The target is the acyl-CoA thioester hydrolase YbgC from Brevibacterium.

Target sequence: MSDEQPKASDFPLVAIEKIRYGDTDRQGHVNNAVYATYFECGRVEIIQSMQDIFAEDDAFVLATITIDYLAEVLWPGEVEIRTRLTKVGNSSIGLEQLLINEGEVRAKATSVMVLTNINTRRSAPLSDEAKDRLRTFM

Starting minibinder sequence: SRTAADLSAEEQEQLYAAFVAAYEEWLDSDESGSGDPSEGEARAIAREMQQRFPHLGMSEDAHLAFFKEVVDFYRQ

A model of the two together, with the target as the first chain:
């Protein structure tokens, strides 16, 4: 397996978020809890791009996320969230994300989402069309 | 300790999704040749979920019982 660190160009999905003063602590550092919100903004790009494919009552549930905090983010400025899929399962998808600020990776995340019926709260299978579309983000 | 029946609907949804993700990962592994996890494999998954969700207050056995329900539903 290659040990090379992934580059931003390996991540086809991009979201930009403005850092809010309220995101920061007294020292001007973005609170760790807010990083999860930035990463969520990046994952929403996938959902919005695929609204025409999923059944009305199916939605992704975030099953797990692991965040590696690599460097602090300061106000003011913006963050770039880069997202790619690493796995497309029967009802789950695996993701990898980078949080970039001032041209530097400040955090990395890995996550899994599961397509879930909002009424039964049980997993729903991804259609073949959904899987094909999702694979374009790998 | 609590069981899955004691969880809120939102807690149960989250735990269900976590177990589906784990089961799908196991299905993709080299160990899934029989189609069913062994007792040891199922318990290992349950133990991992207990460690990831300590706030739920469920024992390893409660997680294992819930995982078996997840697998049964998944196969329908």
């Amino acid at each position: 397996m290659s040990d090379e660190q992934p580059k931003a160009s390996d991540f086809p999905l991009v979201a930009i978020e403005k850092i809010r003063y309220g995101d920061t602590d007294r020292q001007g550092h973005v609170n760790n809890a807010v990083y999860a919100t930035y990463f969520e903004c990046g994952r929403v790009e996938i959902i919005q791009s695929m609204q025409d494919i999923f059944a009305e009552d199916d939605a992704f549930v975030l099953a797990t996320i692991t965040i590696d905090y690599l460097a602090e983010v300061l106000w003011p400025g913006e963050v770039e969230i880069r997202t790619r899929l690493t796995k497309v399962g029967n009802s789950s998808i695996g993701l990898e994300q980078l949080l970039i600020n001032e041209g530097e990776v400040r955090a990395k995340a890995t996550s899994v989402m599961v397509l879930t019926n909002i009424n039964t709260r049980r997993s729903a299978p991804l259609s073949d069309e959904a899987k094909d579309r999702l694979r374009t983000f790998m | 300790s609590r069981t899955a029946a004691d969880l809120s609907a939102e807690e149960q949804e989250q735990l269900y999704a976590a177990f589906v993700a784990a089961y799908e990962e196991w299905l993709d592994s080299d160990e899934s040749g029989s189609g069913d996890p062994s007792e040891g494999e199922a318990r290992a998954i349950a133990r991992e979920m207990q460690q990831r969700f300590p706030h739920l207050g469920m024992s390893e056995d409660a997680h294992l019982a819930f995982f078996k329900e997840v697998v049964d539903f998944y196969r329908q």

All structures and binding effects described here are computed predictions, not measurements.

## Variant 1: A9S+F73Q+Y74F

The triple mutation A9S+F73Q+Y74F is predicted to impair binding relative to the starting design, which serves as the baseline. There, the binder's Ala9 rests against target Arg121, its Phe73 lies against target Arg122, and its Tyr74 hydrogen-bonds to target Asn90. The variant cannot be placed reliably on the target. Losing a ring at 73 or a hydroxyl at 74 could matter, but the three effects cannot be separated.

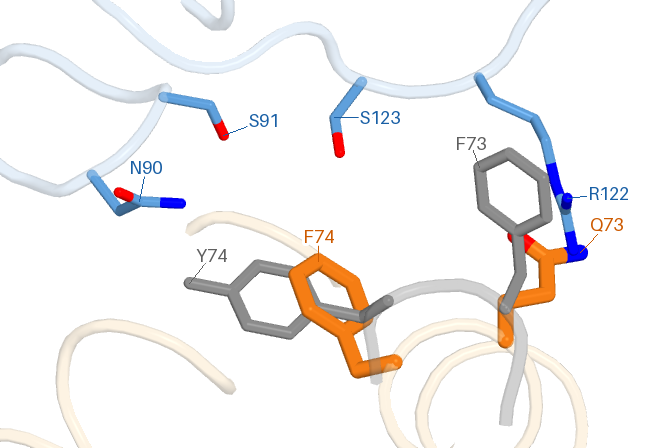
F73Q and Y74F near target Asn90 and Arg122, with old side chains in gray, new ones in orange and target residues in blue. In every panel, a dashed line is a polar contact in that particular model; the text goes by what most predictions agree on, which may be fewer bonds.

## Variant 2: E24S+F53I+F73E

With E24S+F53I+F73E, predicted binding is much weaker. In the baseline, Glu24 on the binder's first helix hydrogen-bonds to the backbone of target Asn90, Ser91 and Ser92, and to both serine side chains. Serine is probably too short to replace it. The binder also loses its ring at 73, while its loop residue Phe53 has no consistent target contact to lose. No dependable arrangement emerges, and no single mutation can take the blame.

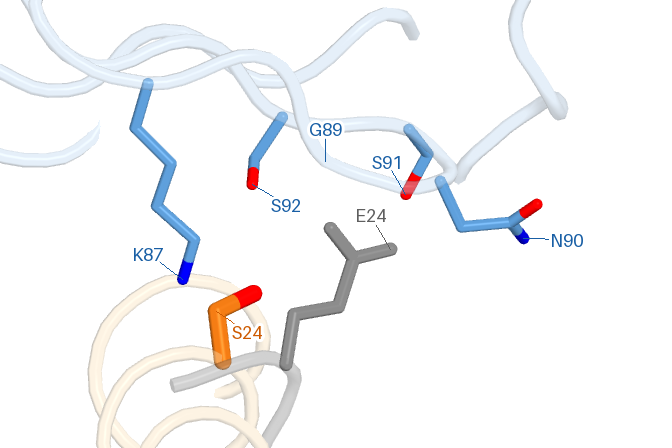
E24S overlaid on the baseline pose, beside target Asn90, Ser91 and Ser92.

## Variant 3: Y16A

Y16A alone is predicted to diminish binding sharply. Tyr16, on the binder's first helix, lies against target Arg122 and Ser123. Alanine leaves the binder's position uncertain, presumably because a methyl group cannot reach the surface that the ring covers.

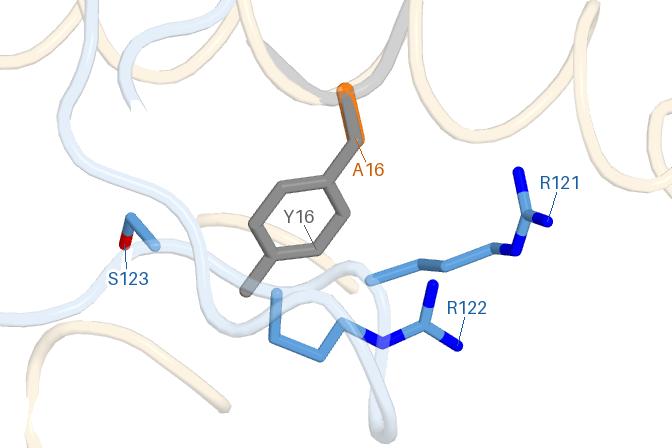
Y16A overlaid on the baseline pose, with target Arg121, Arg122 and Ser123.

## Variant 4: F73H

F73H leaves predicted binding essentially unchanged, and the baseline keeps Phe73. From the binder's third helix, histidine leans on target Arg122 just as phenylalanine does. Flat rings often sit well against arginine, and this site appears to tolerate a more polar one.

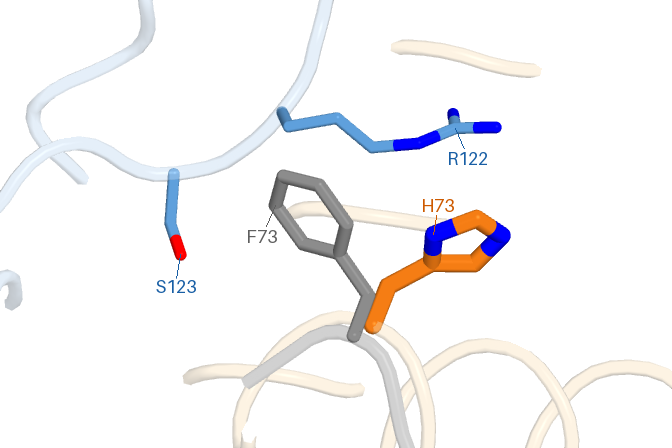
F73H beside target Arg122 and Ser123.

## Variant 5: E24R

The modelled interface deteriorates severely with E24R, and no reliable complex remains. Backbone NH groups, like those along target Asn90 to Ser92, are natural partners for a carboxylate. Arginine is longer, positive and a hydrogen-bond donor, so it probably cannot take over the role of the binder's Glu24.

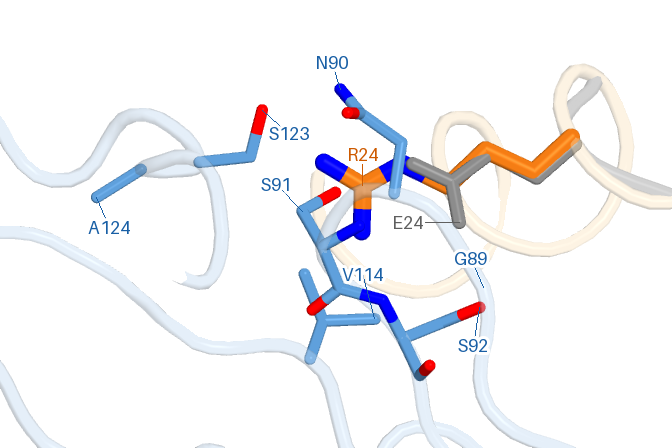
E24R overlaid on the baseline pose, near target Gly89, Asn90, Ser91 and Ser92.

## Variant 6: A9L

A9L is predicted to impair binding greatly. The binder's Ala9 sits against target Arg121, and a branched leucine may crowd that spot. The variant yields no trustworthy structure in which to check this idea.

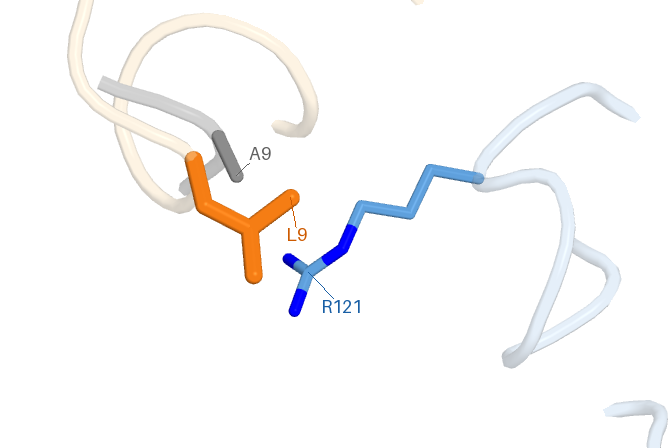
A9L overlaid on the baseline pose, next to target Arg121.

## Variant 7: F73N

Predicted binding is far weaker with F73N, and the binder's placement becomes uncertain. Compare histidine, which is also polar but preserves the contact with target Arg122. The likely problem is that asparagine is short and offers no broad ring face.

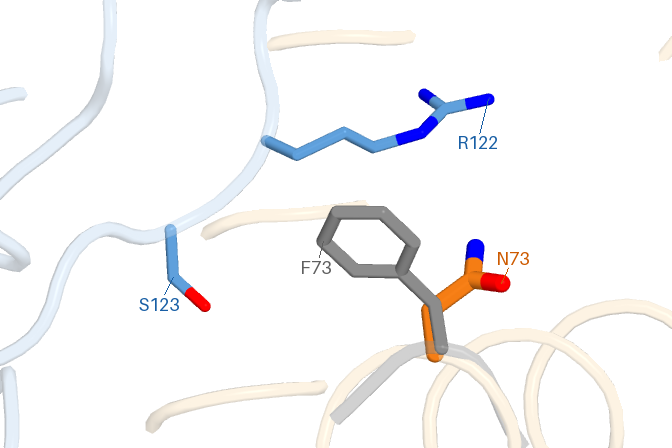
F73N overlaid on the baseline pose, with target Arg122 and Ser123.

## Variant 8: A9Q+Y16E+F73Y

Together, A9Q+Y16E+F73Y are predicted to boost binding greatly, and this variant becomes the baseline. The binder's Glu16 still lies along target Arg122, but now forms a salt bridge with it and a hydrogen bond to the backbone of target Ser123. Binder Gln9 adds a hydrogen bond to target Arg121, and binder Tyr73 keeps a ring against Arg122.

Elsewhere, binder Ala17 gains contact with target Ala63, while binder Glu24 loses its bond to the side chain of target Ser91. The new charge pair is an attractive explanation, but this variant alone cannot assign credit.

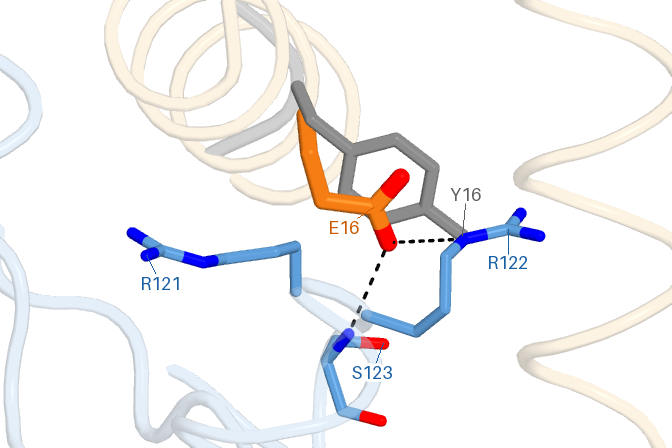
Y16E beside target Arg121, Arg122 and Ser123.

## Variant 9: Q9A+E16W+Y73F

Against the new baseline, Q9A+E16W+Y73F gives weaker predicted binding. The binder's Trp16 covers target Arg122 and Ser123 and hydrogen-bonds to the serine, but cannot form the salt bridge. Binder Ala9 only grazes target Arg121, and binder Phe73 stays against Arg122. Binder Ala21 picks up target Val112 as binder Ala17 leaves target Ala63. The missing charge may be the main cost, though three mutations leave that open.

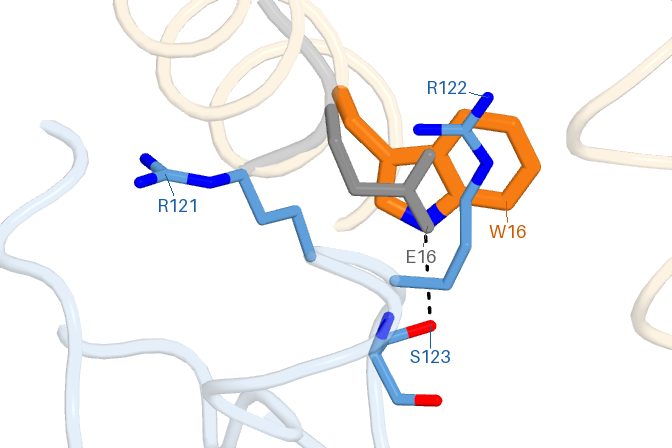
E16W with target Arg121, Arg122 and Ser123.

## Variant 10: E16V

E16V makes the modelled interface deteriorate drastically, leaving no well-defined complex. Valine is short and nonpolar, so it can reproduce neither the salt bridge to target Arg122 nor the bond to the backbone of target Ser123. Like alanine earlier, it suggests that binder position 16 needs reach.

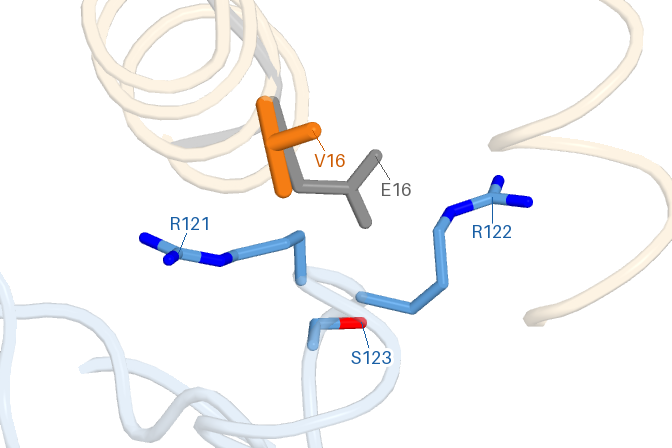
E16V overlaid on the baseline pose, near target Arg121, Arg122 and Ser123.

## Variant 11: E24D

E24D is predicted to diminish binding. The binder's Asp24 retains the hydrogen bonds to the target backbone from Asn90 to Ser92, along with those to target Lys87 and the Ser92 side chain. However, it no longer nestles against Asn90 and Ser91, although binder Tyr74 now touches the latter. The carboxylate seems to preserve the bonding, while glutamate's extra methylene probably gives a snugger fit.

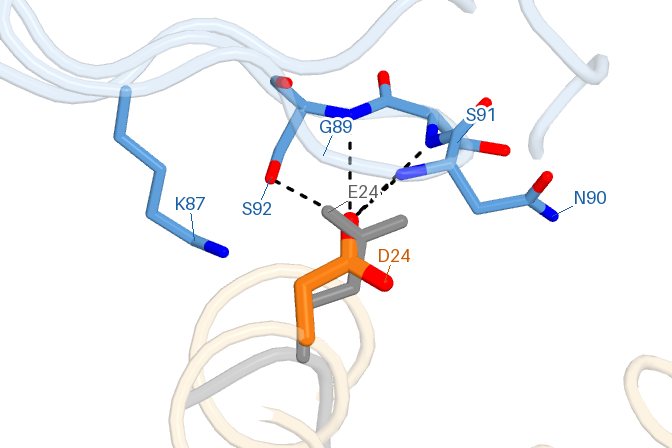
E24D among target Lys87, Gly89, Asn90, Ser91 and Ser92.

## Variant 12: E24Y

With E24Y, predicted binding is much weaker, and the binder cannot be positioned with confidence. A bulky neutral ring is probably a poor match for the target backbone around Asn90 to Ser92. Of the replacements tried at binder position 24, only the other acid keeps a well-defined complex.

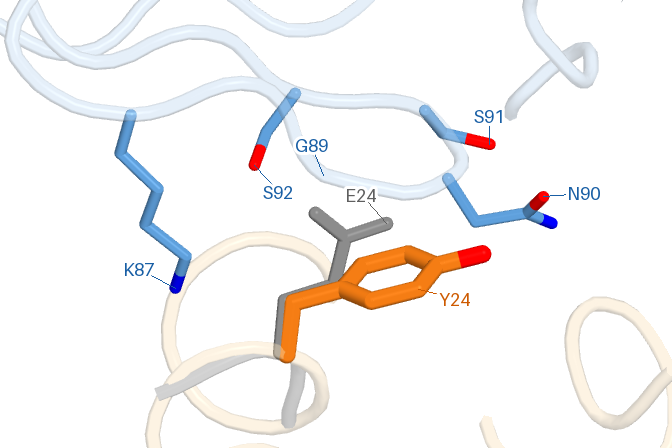
E24Y overlaid on the baseline pose, beside target Lys87 and Gly89 to Ser92.

## Variant 13: Q9D+A17F+A18F

The combination Q9D+A17F+A18F is predicted to impair binding severely. In the baseline, binder Ala17 fits against target Val61, Ala63 and Val114, and binder Ala18 just brushes Ala63. Two phenylalanines may hold the helix away from these strands, even though the surface is hydrophobic. Without a reliable structure this remains a guess, and replacing binder Gln9, a partner of target Arg121, may also contribute.

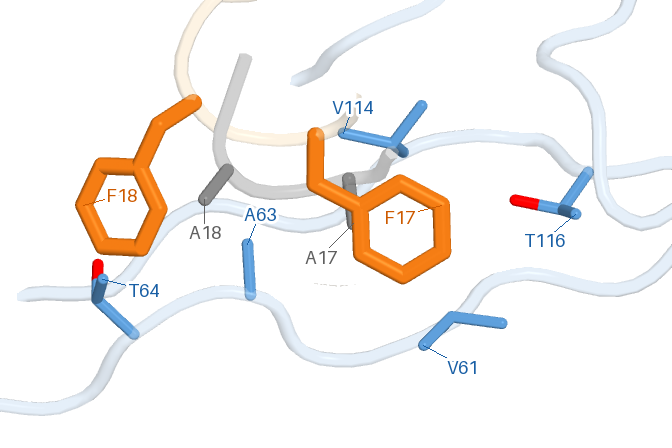
A17F and A18F overlaid on the baseline pose, near target Val61, Ala63 and Val114.

## Variant 14: Q9A

The modelled interface improves with Q9A, which is carried into the baseline. The binder gives up a hydrogen bond to target Arg121 and keeps only a glancing contact from this position, so the contacts do not explain the gain. The result does suggest that Gln9 is not the source of variant 8's advantage.

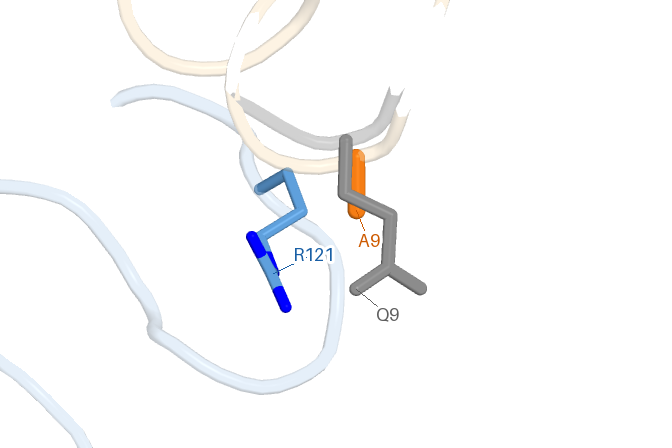
Q9A next to target Arg121.

## Variant 15: E16Y

E16Y is predicted to diminish binding greatly. The binder's Tyr16 rests on target Arg122 and Ser123, but the salt bridge and backbone hydrogen bond disappear. Other contacts shift too: binder Glu24 trades contacts with target Lys87 and Gly89 for added ones with Ser91, binder Tyr74 bonds to target Asn90, and the backbone of binder Glu69 loses a bond to Arg122. Because only one residue changes, this variant isolates the value of Glu16 over the original tyrosine.

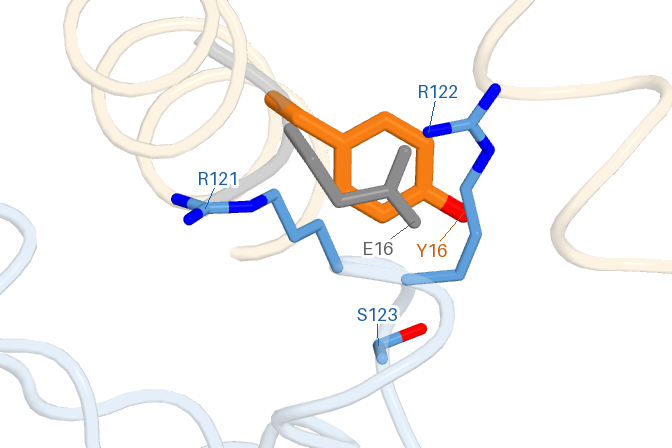
E16Y beside target Arg121, Arg122 and Ser123.

## Variant 16: E13I

Predicted binding is stronger with E13I, and the mutation is kept. Like the glutamate it replaces, binder Ile13 contacts target Val61 and Arg121, but it forfeits the salt bridge to that arginine. Meanwhile, binder Gln12 gains a hydrogen bond to Arg121, and binder Glu69 exchanges its backbone bond to target Arg122 for a salt bridge. Isoleucine plausibly suits the valine and the arginine's aliphatic stem, leaving polar bonding to a neighbour.

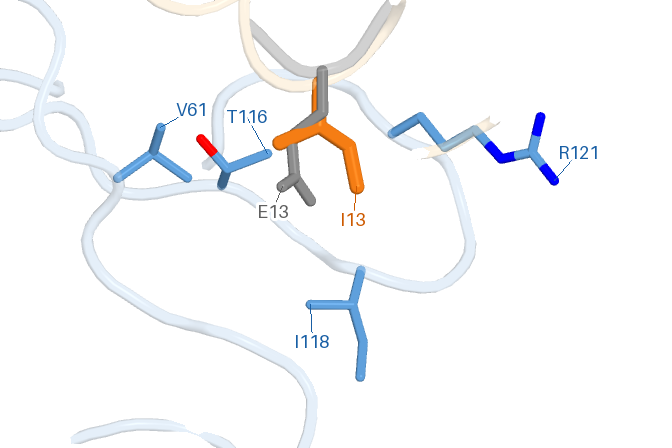
E13I among target Val61, Thr116, Ile118 and Arg121.

## What the target wants from a binder

The best design overall is variant 16, which carries E13I+Y16E+F73Y relative to the start. Its interface is modelled with confidence, and its predicted binding is far stronger than the starting design's.

Final sequence: SRTAADLSAEEQIQLEAAFVAAYEEWLDSDESGSGDPSEGEARAIAREMQQRFPHLGMSEDAHLAFFKEVVDYYRQ

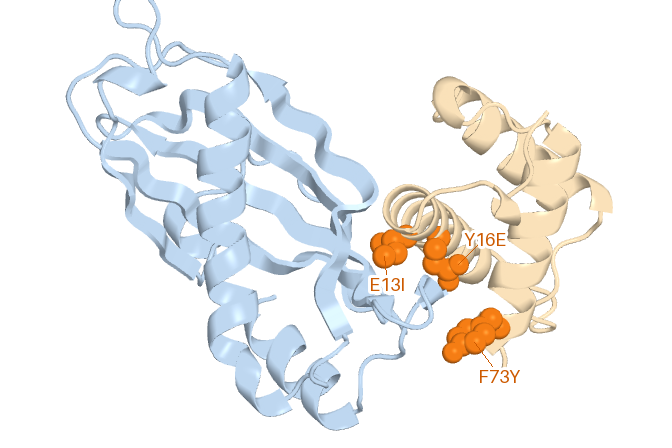
The final complex, with the target in pale blue, the binder in pale orange and side chains that differ from the start as orange spheres.

The predictions favor a first helix anchored by two glutamates. Binder Glu16 pairs with target Arg122 and the Ser123 backbone, while binder Glu24 engages the target backbone from Asn90 to Ser92. On the same helix, nonpolar Ile13, Ala17 and Val20 cover the target surface around Val61 and Val114. From the third helix, a ring at binder position 73 is favored against Arg122, though tyrosine is never compared with phenylalanine in isolation.

Supporting contacts, not tested by mutation, link binder Gln14 and Arg52 to the backbone of target Leu62 and Ala63, respectively, and binder Asp28 to target Lys87.

In the binder, the predictions argue against shortening, enlarging or reversing the charge of Glu24, against uncharged and especially short residues at 16, and against losing the ring at 73. They prefer alanine to leucine or glutamine at 9 and, less certainly, disfavor bulk at 17 and 18.